# Fitting a nanobody to the strand and helices of a DUF4325 protein

One leucine stood out in this target's binding site. Set in a strand beside a stretch of helices, it offered both a backbone for hydrogen bonding and a greasy side chain to lean on. The target was a DUF4325 domain-containing protein from Gammaproteobacteria, and the binder was a nanobody (VHH).

Target sequence, possibly one domain of the protein: MNIIYHELPSGDLASRNLAIPQRQKIEEAISSQESVIEIDLRSVSSISESYADELFGVLVKTYGQETVLSHMKLVNADDFILHSIASVIKRRSQEFRACA

Starting nanobody: QVQLQESGGGLEQPGGSLRLSCATSGVISDIIMTGWYRQAPGKQRELVATFILGGLEVYADFVEGRFTISRDNAKNTVYLQMNGLRPEDTAVYYCHALRYLQGTGGNESYWGQGTQVTVSS

Co-folded model of the target and the binder:
Amino acid sequence: MNIIYHELPSGDLASRNLAIPQRQKIEEAISSQESVIEIDLRSVSSISESYADELFGVLVKTYGQETVLSHMKLVNADDFILHSIASVIKRRSQEFRACA
Amino acid sequence: QVQLQESGGGLEQPGGSLRLSCATSGVISDIIMTGWYRQAPGKQRELVATFILGGLEVYADFVEGRFTISRDNAKNTVYLQMNGLRPEDTAVYYCHALRYLQGTGGNESYWGQGTQVTVSS
């Protein structure tokens, strides 16, 4: 099991387009080998729903909740950022199941 | 709604270990976070560790690999294994759960009563 460290950009993360490169880095860790990515949110001041959805929601839709959650850890995130991320993942998981 | 029952606090020596337990009951199907916060005298409450959707582990920086969060789904219980305890870990440890609110997409926090952890030399 290999641990890969990745720090998210600083500030207010709002642009879905800017989330795509970050999601792709997480995606590489999930899909290319048996590894866990440690995502550091120490510099994140806020995260929009669209950014969080691109970063985590798209991964859940693509790989399923269990796969995504077992391959990552979060560190240094503020409470409201964690709450937003958890809610996005829950909503996407429900939408994924409903479309099946 | 959601009820949280903590146990496992106590007095330990530096370098010692404790295991905290938090049992959840009530409307648990929509719980999306369950974990631990702590509050030391004169300080603000701070995250220690939590699970997102029972699988994504989240830790505070100060944990430094000393604490491990785990779960037993059959008992609806989350544990915090605390090793390498230090005097600065002295605090009241609170169980926290976050409930997803169907319909609105919002969320709501629930808190336990707290369990005292004291580490003294």

Every structure and every effect on binding here was computed, not measured. Residues are numbered sequentially along each chain, with no antibody numbering scheme.

In the starting model, the nanobody's second binding loop, CDR2, ran alongside that leucine, the target's Leu74. CDR1 and CDR3 met the target helix running from Asp79 to Gln94, and the nanobody's framework residue Tyr37 hydrogen-bonded to Asp79. A script chose the mutations, making each variant from the best design so far, called the parent.

## S109A

Ser109, in CDR3, only grazed the target's His83. Changing it to alanine left predicted binding about the same, and the parent was kept. Ala109 made no steady contact, and the nanobody's Asn107 lost its hydrogen bond to the target's Ser87, suggesting that neither interaction counted for much.

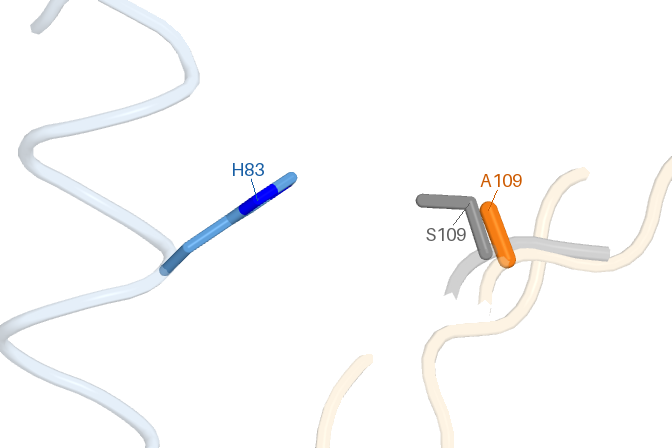
S109A near the target's His83, with the old side chain in gray, the new one in orange and the target residue in blue. In every panel, a dashed line is a polar contact in that particular model; some don't hold up in repeat predictions, and the text doesn't count them.

## I52T and E57T

Two CDR2 residues became threonine: Ile52, which rested on the target's Ala86, and Glu57, which formed a salt bridge with its Lys73 and paired backbones with Leu74. The variant was predicted to bind far worse and was dropped. It could not be placed reliably on the target. Losing hydrophobic bulk, losing the charge pair, or both could have been responsible.

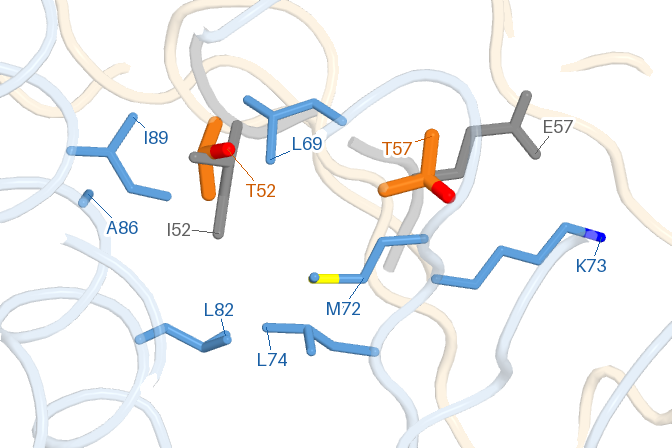
I52T and E57T with target residues including Lys73, Leu74 and Ala86.

## L53D and G106A

CDR2's Leu53 lay against the target's Gln65, Leu69, Ile89 and Lys90, while CDR3's Gly106 had no lasting contact. With aspartate and alanine in their places, the nanobody was predicted to bind better and became the new parent.

Asp53 traded the packing for a backbone hydrogen bond with Gln65, and Ala106 still had no steady partner. Elsewhere, the nanobody's Ser29 gained a backbone hydrogen bond with the target's Lys90 as its Asp30 lost a salt bridge there, and its Tyr100 reached the target's Arg91. The loops may have settled more favorably, but neither mutation could be credited alone.

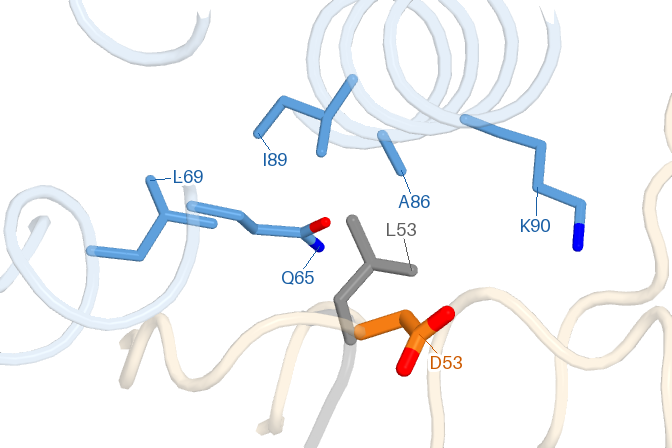
L53D among the target's Gln65, Leu69, Ile89 and Lys90.

## M33V and G55V

Valine replaced both CDR1's Met33, which spanned the target's Leu82, His83 and Ala86, and CDR2's Gly55, which skimmed its Leu69 and Ser70. Predicted binding was far worse, so the parent stayed.

Val55 did settle against Leu69 and Ser70, but Val33 hardly reached Ala86, and the nanobody's Tyr100 left the target's Lys90 and Arg91. A short side chain at position 33 plausibly cost more than the new packing returned.

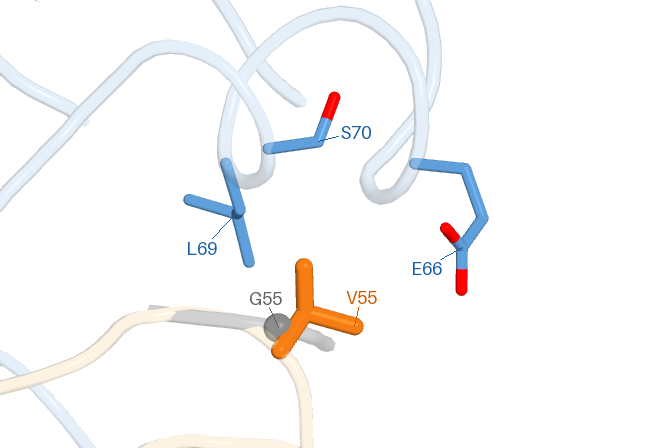
G55V beside the target's Glu66, Leu69 and Ser70.

## I32K and T50A

CDR1's Ile32, against the target's Ala86 and Lys90, became lysine, and CDR2's Thr50, just within reach of its Leu82, became alanine. The pair was predicted to bind far worse and was discarded.

Lys32 kept the old contacts and added a hydrogen bond to the target's Ser87. However, the nanobody's Met33 came away from His83 and Ala86, and its Tyr100 from Ser87. The longer, charged side chain may have displaced its neighbors from the helix.

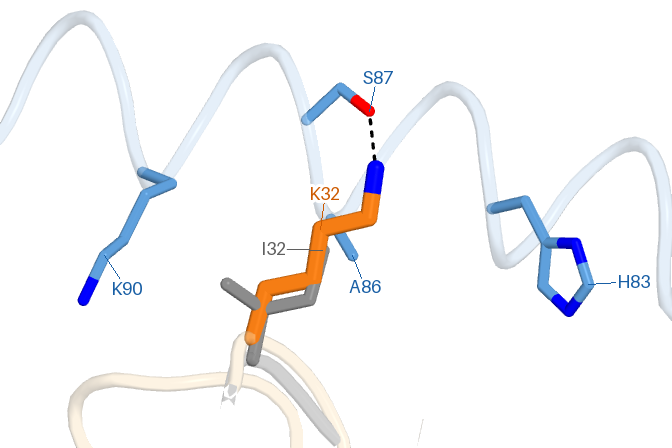
I32K with the target's His83, Ala86, Ser87 and Lys90.

## I32Y

The same Ile32, on the target's Ala86 and Lys90, was next changed to tyrosine alone. This variant was predicted to bind far worse and was not kept. Tyr32 extended to the target's Ser87, which lost its contacts with the nanobody's Tyr100 and Asn107, while the nanobody's Met33 left the target's Leu82. The ring probably took up room that CDR3 had been using.

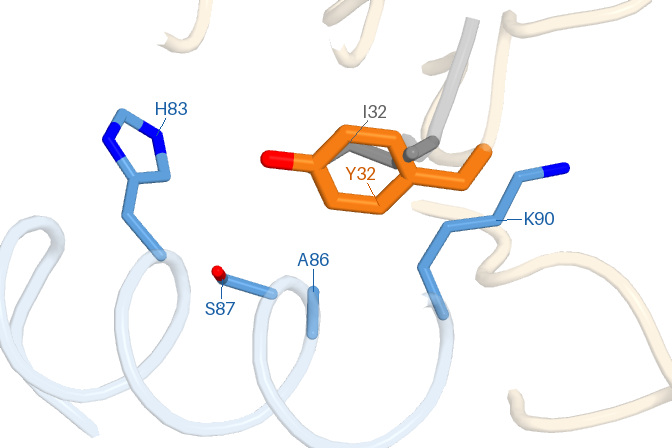
I32Y facing the target's His83, Ala86, Ser87 and Lys90.

## V58L

Val58, in CDR2, nestled between the target's Leu74 and Leu82, where strand met helix. Leucine added just one carbon, yet the variant was predicted to bind far worse, and valine stayed. No trustworthy model of the complex emerged. Since both residues are hydrophobic, size or shape was the likely problem.

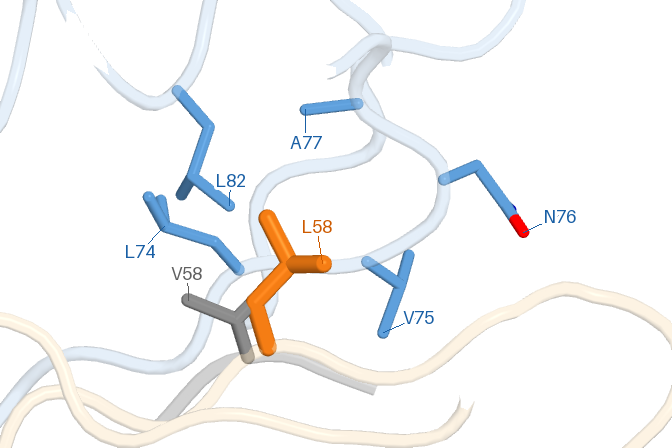
V58L near the target's Leu74, Val75, Ala77 and Leu82.

## L56D

Aspartate replaced CDR2's Leu56, which was tucked among the target's Leu69, Met72, Lys73 and Leu74. The result was predicted to bind far worse and was set aside, with its position on the target uncertain. Burying a carboxylate in this largely nonpolar hollow would probably mean stripping away its water for little in return.

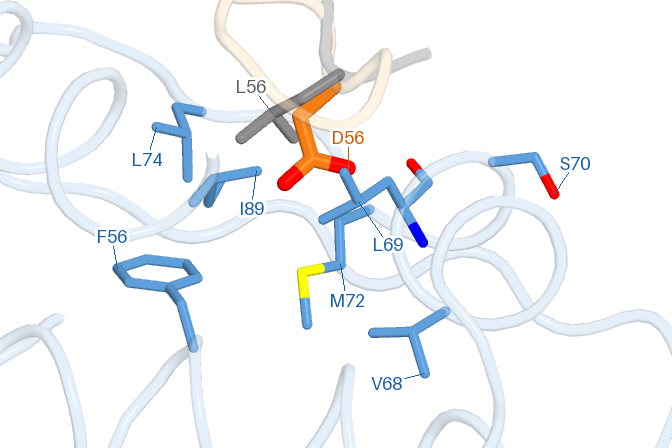
L56D laid onto the parent's pose, with target residues including Phe56, Leu69, Met72 and Leu74.

## I32R and Y59F

The nanobody's Ile32, on the target's Ala86 and Lys90, became arginine. CDR2's Tyr59, whose backbone paired with the target's Leu74 and Asn76, became phenylalanine. Together they made predicted binding far worse, and neither was kept.

Phe59 preserved the backbone bonds. Arg32 shifted onto the target's Ser87, and the nanobody's Tyr100 lost both that residue and Lys90. The echo of the lysine and tyrosine variants made crowding at position 32 the likelier cause.

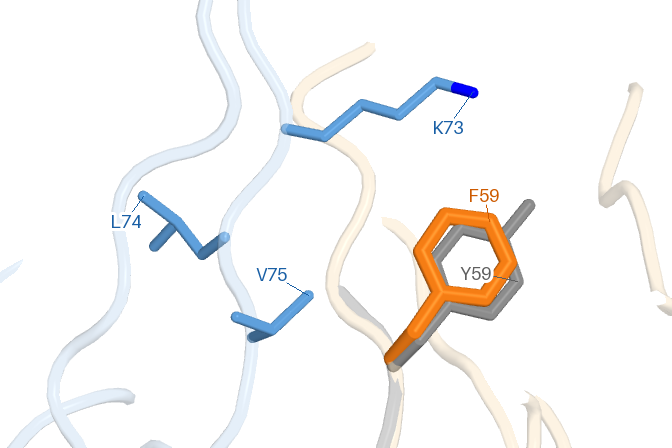
Y59F alongside the target's Lys73, Leu74 and Val75.

## L56E and V58L

This variant put glutamate at the nanobody's Leu56, in the hollow by the target's Leu69 and Met72, and leucine at its Val58, between the target's Leu74 and Leu82. It was predicted to bind far worse, leaving the parent in place, and gave no dependable structure. V58L had been damaging alone, so glutamate's share was unknown, although a charge seemed ill suited to the hollow.

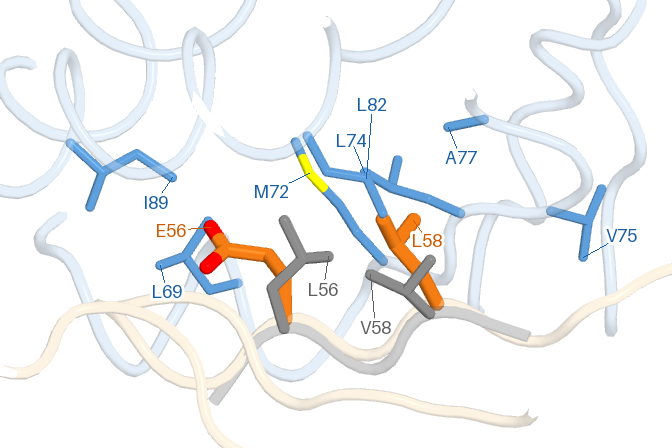
L56E and V58L laid onto the parent's pose, near the target's Leu69, Met72, Leu74 and Leu82.

## Y59G and L98I

The nanobody's Tyr59, backbone-bonded to the target's Leu74 and Asn76, became glycine, while CDR3's Leu98, against the target's His83, became isoleucine. The variant was predicted to bind worse and went no further.

Both positions kept their contacts, so those did not explain the result. The nanobody's Asp53 and Asp61 gained salt bridges to the target's Lys90 and Arg42, respectively, but CDR3 lost contacts along the helix. Glycine's flexibility may also have made the paired strand costlier to hold in shape.

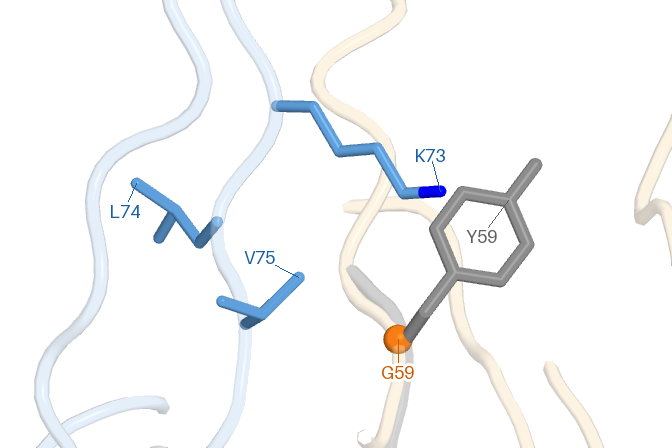
Y59G next to the target's Lys73, Leu74 and Val75.

## D53Y and G54M

In CDR2, Asp53 had a backbone hydrogen bond with the target's Gln65, and Gly54 brushed its Gln65, Glu66 and Leu69. With tyrosine and methionine there, predicted binding was far worse, and the parent was retained.

Tyr53 lay across the target's Ile89, Lys90 and Ser93, and Met54 met Gln65, but the hydrogen bond was gone. Glycine allows turns that other residues resist, so loop strain was one possible cause, and added bulk another.

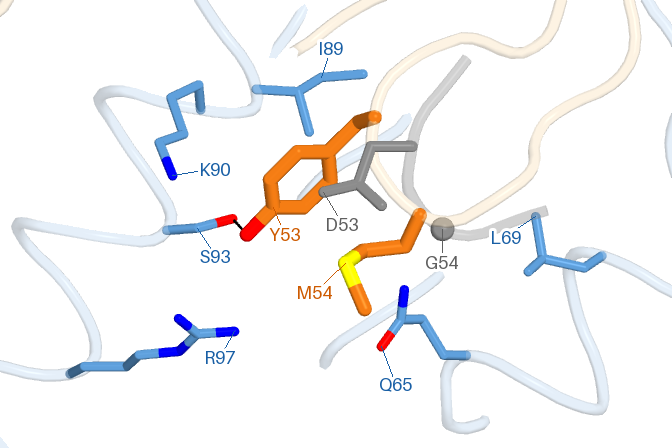
D53Y and G54M with the target's Gln65, Ile89, Lys90 and Ser93.

## L56N and V58A

The nanobody's Leu56 and Val58 flanked the target's Leu74, the former also reaching Leu69, Met72 and Lys73, and the latter Leu82. Replacing them with asparagine and alanine gave a variant predicted to bind far worse, which was dropped. Its placement was unresolved, but one polar and one shortened side chain would presumably have left this greasy patch poorly covered.

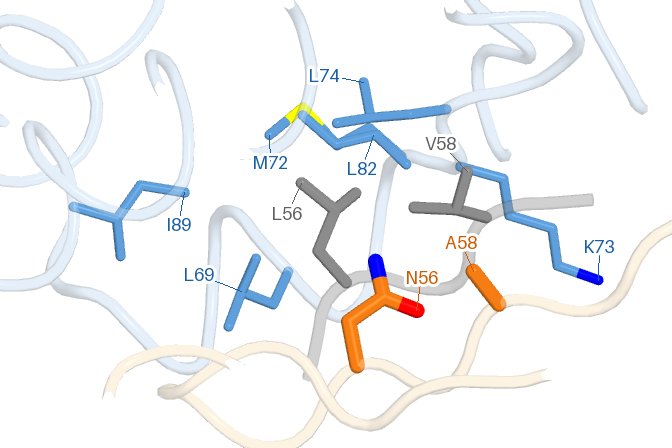
L56N and V58A among the target's Leu69, Met72, Leu74 and Leu82.

## G54Q and E57Y

Glutamine replaced CDR2's Gly54, which lightly touched the target's Gln65, Glu66 and Leu69. Tyrosine replaced Glu57, which lay along the target's Lys73 and paired backbones with Leu74. The variant was predicted to bind far worse, and the parent stood.

No convincing complex was available to inspect. Both positions had figured in earlier losses, always beside another mutation, so either the glycine or the acid could have mattered.

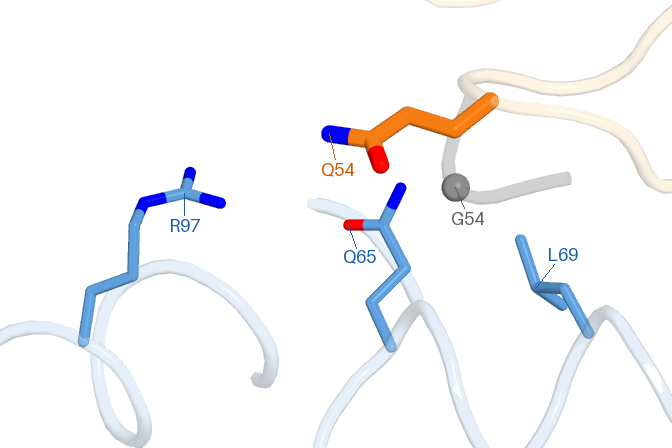
G54Q near the target's Gln65, Leu69 and Arg97.

## G55I

CDR2's Gly55, in only faint contact with the target's Leu69 and Ser70, became isoleucine. This variant was predicted to bind better and took over as the parent.

Ile55 covered the target's Gln65, Glu66, Leu69 and Ser70. The nanobody's Ile52 also reached the target's Ile89, and its Asp53 hydrogen-bonded to Ser93, though its Tyr100 left Lys90. The gain probably came from filling unused space against the helix. Valine had made similar contacts here, which pointed to M33V as the liability in that earlier pair.

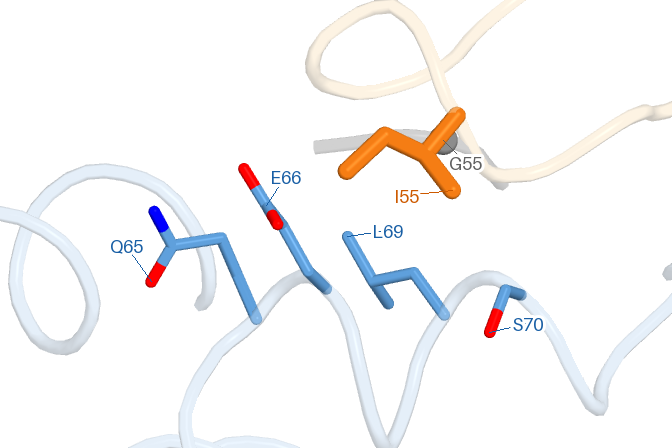
G55I against the target's Gln65, Glu66, Leu69 and Ser70.

## M33L and D53L

The nanobody's Met33 contacted the target's Leu82, His83 and Ala86, while its Asp53 now touched the target's Leu69 and bonded to Ser93. Both became leucine. The variant was predicted to bind better, and both mutations were carried forward.

Leu33 held Leu82 and Ala86, and Leu53 again lay against Leu69, Ile89 and Lys90. The nanobody's Ile52 gained the target's Leu82, and its Tyr100 regained Lys90. More continuous hydrophobic packing was a plausible reason, though the mutations were not tested separately. Position 53 had now changed in both directions in improved variants, so its preference may have depended on its neighbors, or the accompanying mutations may have supplied the gains.

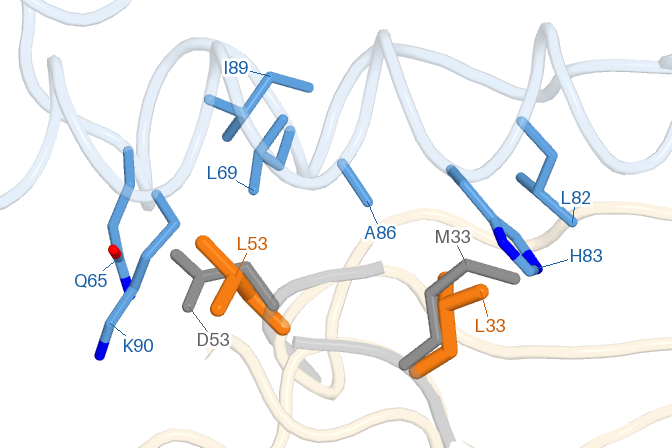
M33L and D53L with the target's Leu69, Leu82, Ala86, Ile89 and Lys90.

## D30E and I52L

CDR1's Asp30, once more in a salt bridge with the target's Lys90, became glutamate. CDR2's Ile52, on the target's Leu82 and Ala86, became leucine. The variant was predicted to bind far worse and was discarded.

Glu30 found no steady partner, Leu52 exchanged Leu82 for Ile89, and the nanobody's Tyr100 lost the target's Arg91. Charge and hydrophobicity were preserved, so geometry at one or both positions was probably at fault.

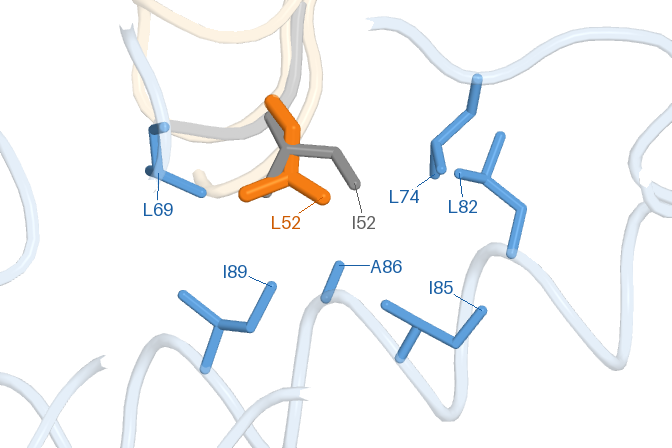
I52L among target residues including Leu82, Ile85, Ala86 and Ile89.

## L53I

Isoleucine replaced CDR2's Leu53, which rested on the target's Leu69, Ile89 and Lys90. Predicted binding was essentially unchanged, and the parent remained. Ile53 kept Leu69 and Lys90 but lost Ile89, suggesting some tolerance for shape here.

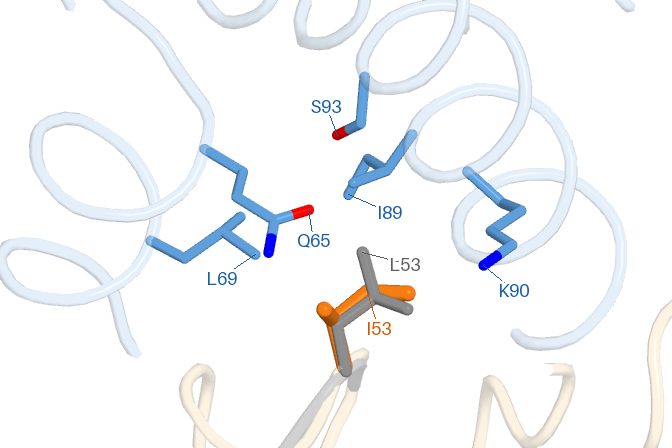
L53I beside the target's Leu69, Ile89 and Lys90.

## M33L, G55I and G106A together

The best design was the variant made by M33L and D53L. With position 53 back at leucine, it differed from the start by M33L, G55I and G106A. It was predicted to bind far better than the starting nanobody, and its interface was modelled with confidence.

Final nanobody: QVQLQESGGGLEQPGGSLRLSCATSGVISDIILTGWYRQAPGKQRELVATFILGILEVYADFVEGRFTISRDNAKNTVYLQMNGLRPEDTAVYYCHALRYLQGTGANESYWGQGTQVTVSS

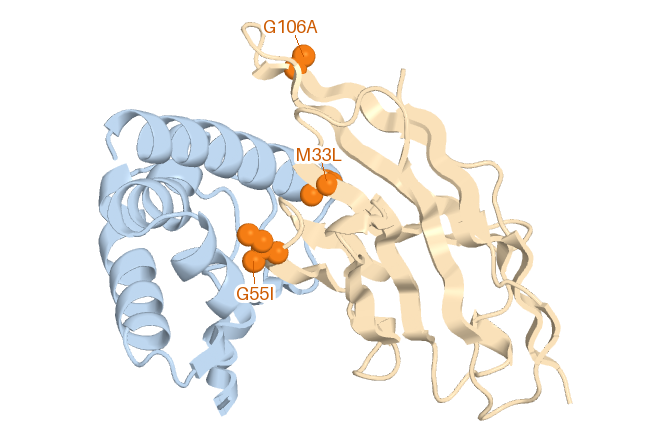
The whole final complex, with the target in pale blue, the nanobody in pale orange and the side chains that differ from the start as orange spheres.

## What this target wants from a binder

The predictions favored a CDR2 that paired its backbone, at positions 57 and 59, with the target's Leu74 and Asn76, and covered the neighboring surface with well-fitted aliphatic side chains. That meant Leu56 in the hollow by the target's Leu69 and Met72, Val58 between its Leu74 and Leu82, and Ile55 against its Glu66, Leu69 and Ser70. Position 53 accepted leucine or isoleucine. The nanobody's Ile52, Gly54, Glu57 and Tyr59 seemed worth keeping, though each was changed only alongside another mutation.

Along the target's long helix, the favored nanobody set a compact Ile32 and a hydrophobic Leu33 around Ala86, leaving room for its Tyr100 on the target's Ser87, Lys90 and Arg91. Its Asp30 and Tyr37 supplied polar links to the target's Lys90 and Asp79.

The predictions argued most directly against an acid at nanobody position 56, a larger residue at 58 and a bulky one at 32. Less directly, they disfavored shortening position 33 or replacing Gly54. Added bulk was favored where it appeared to fill empty space without pushing a neighboring loop off the target.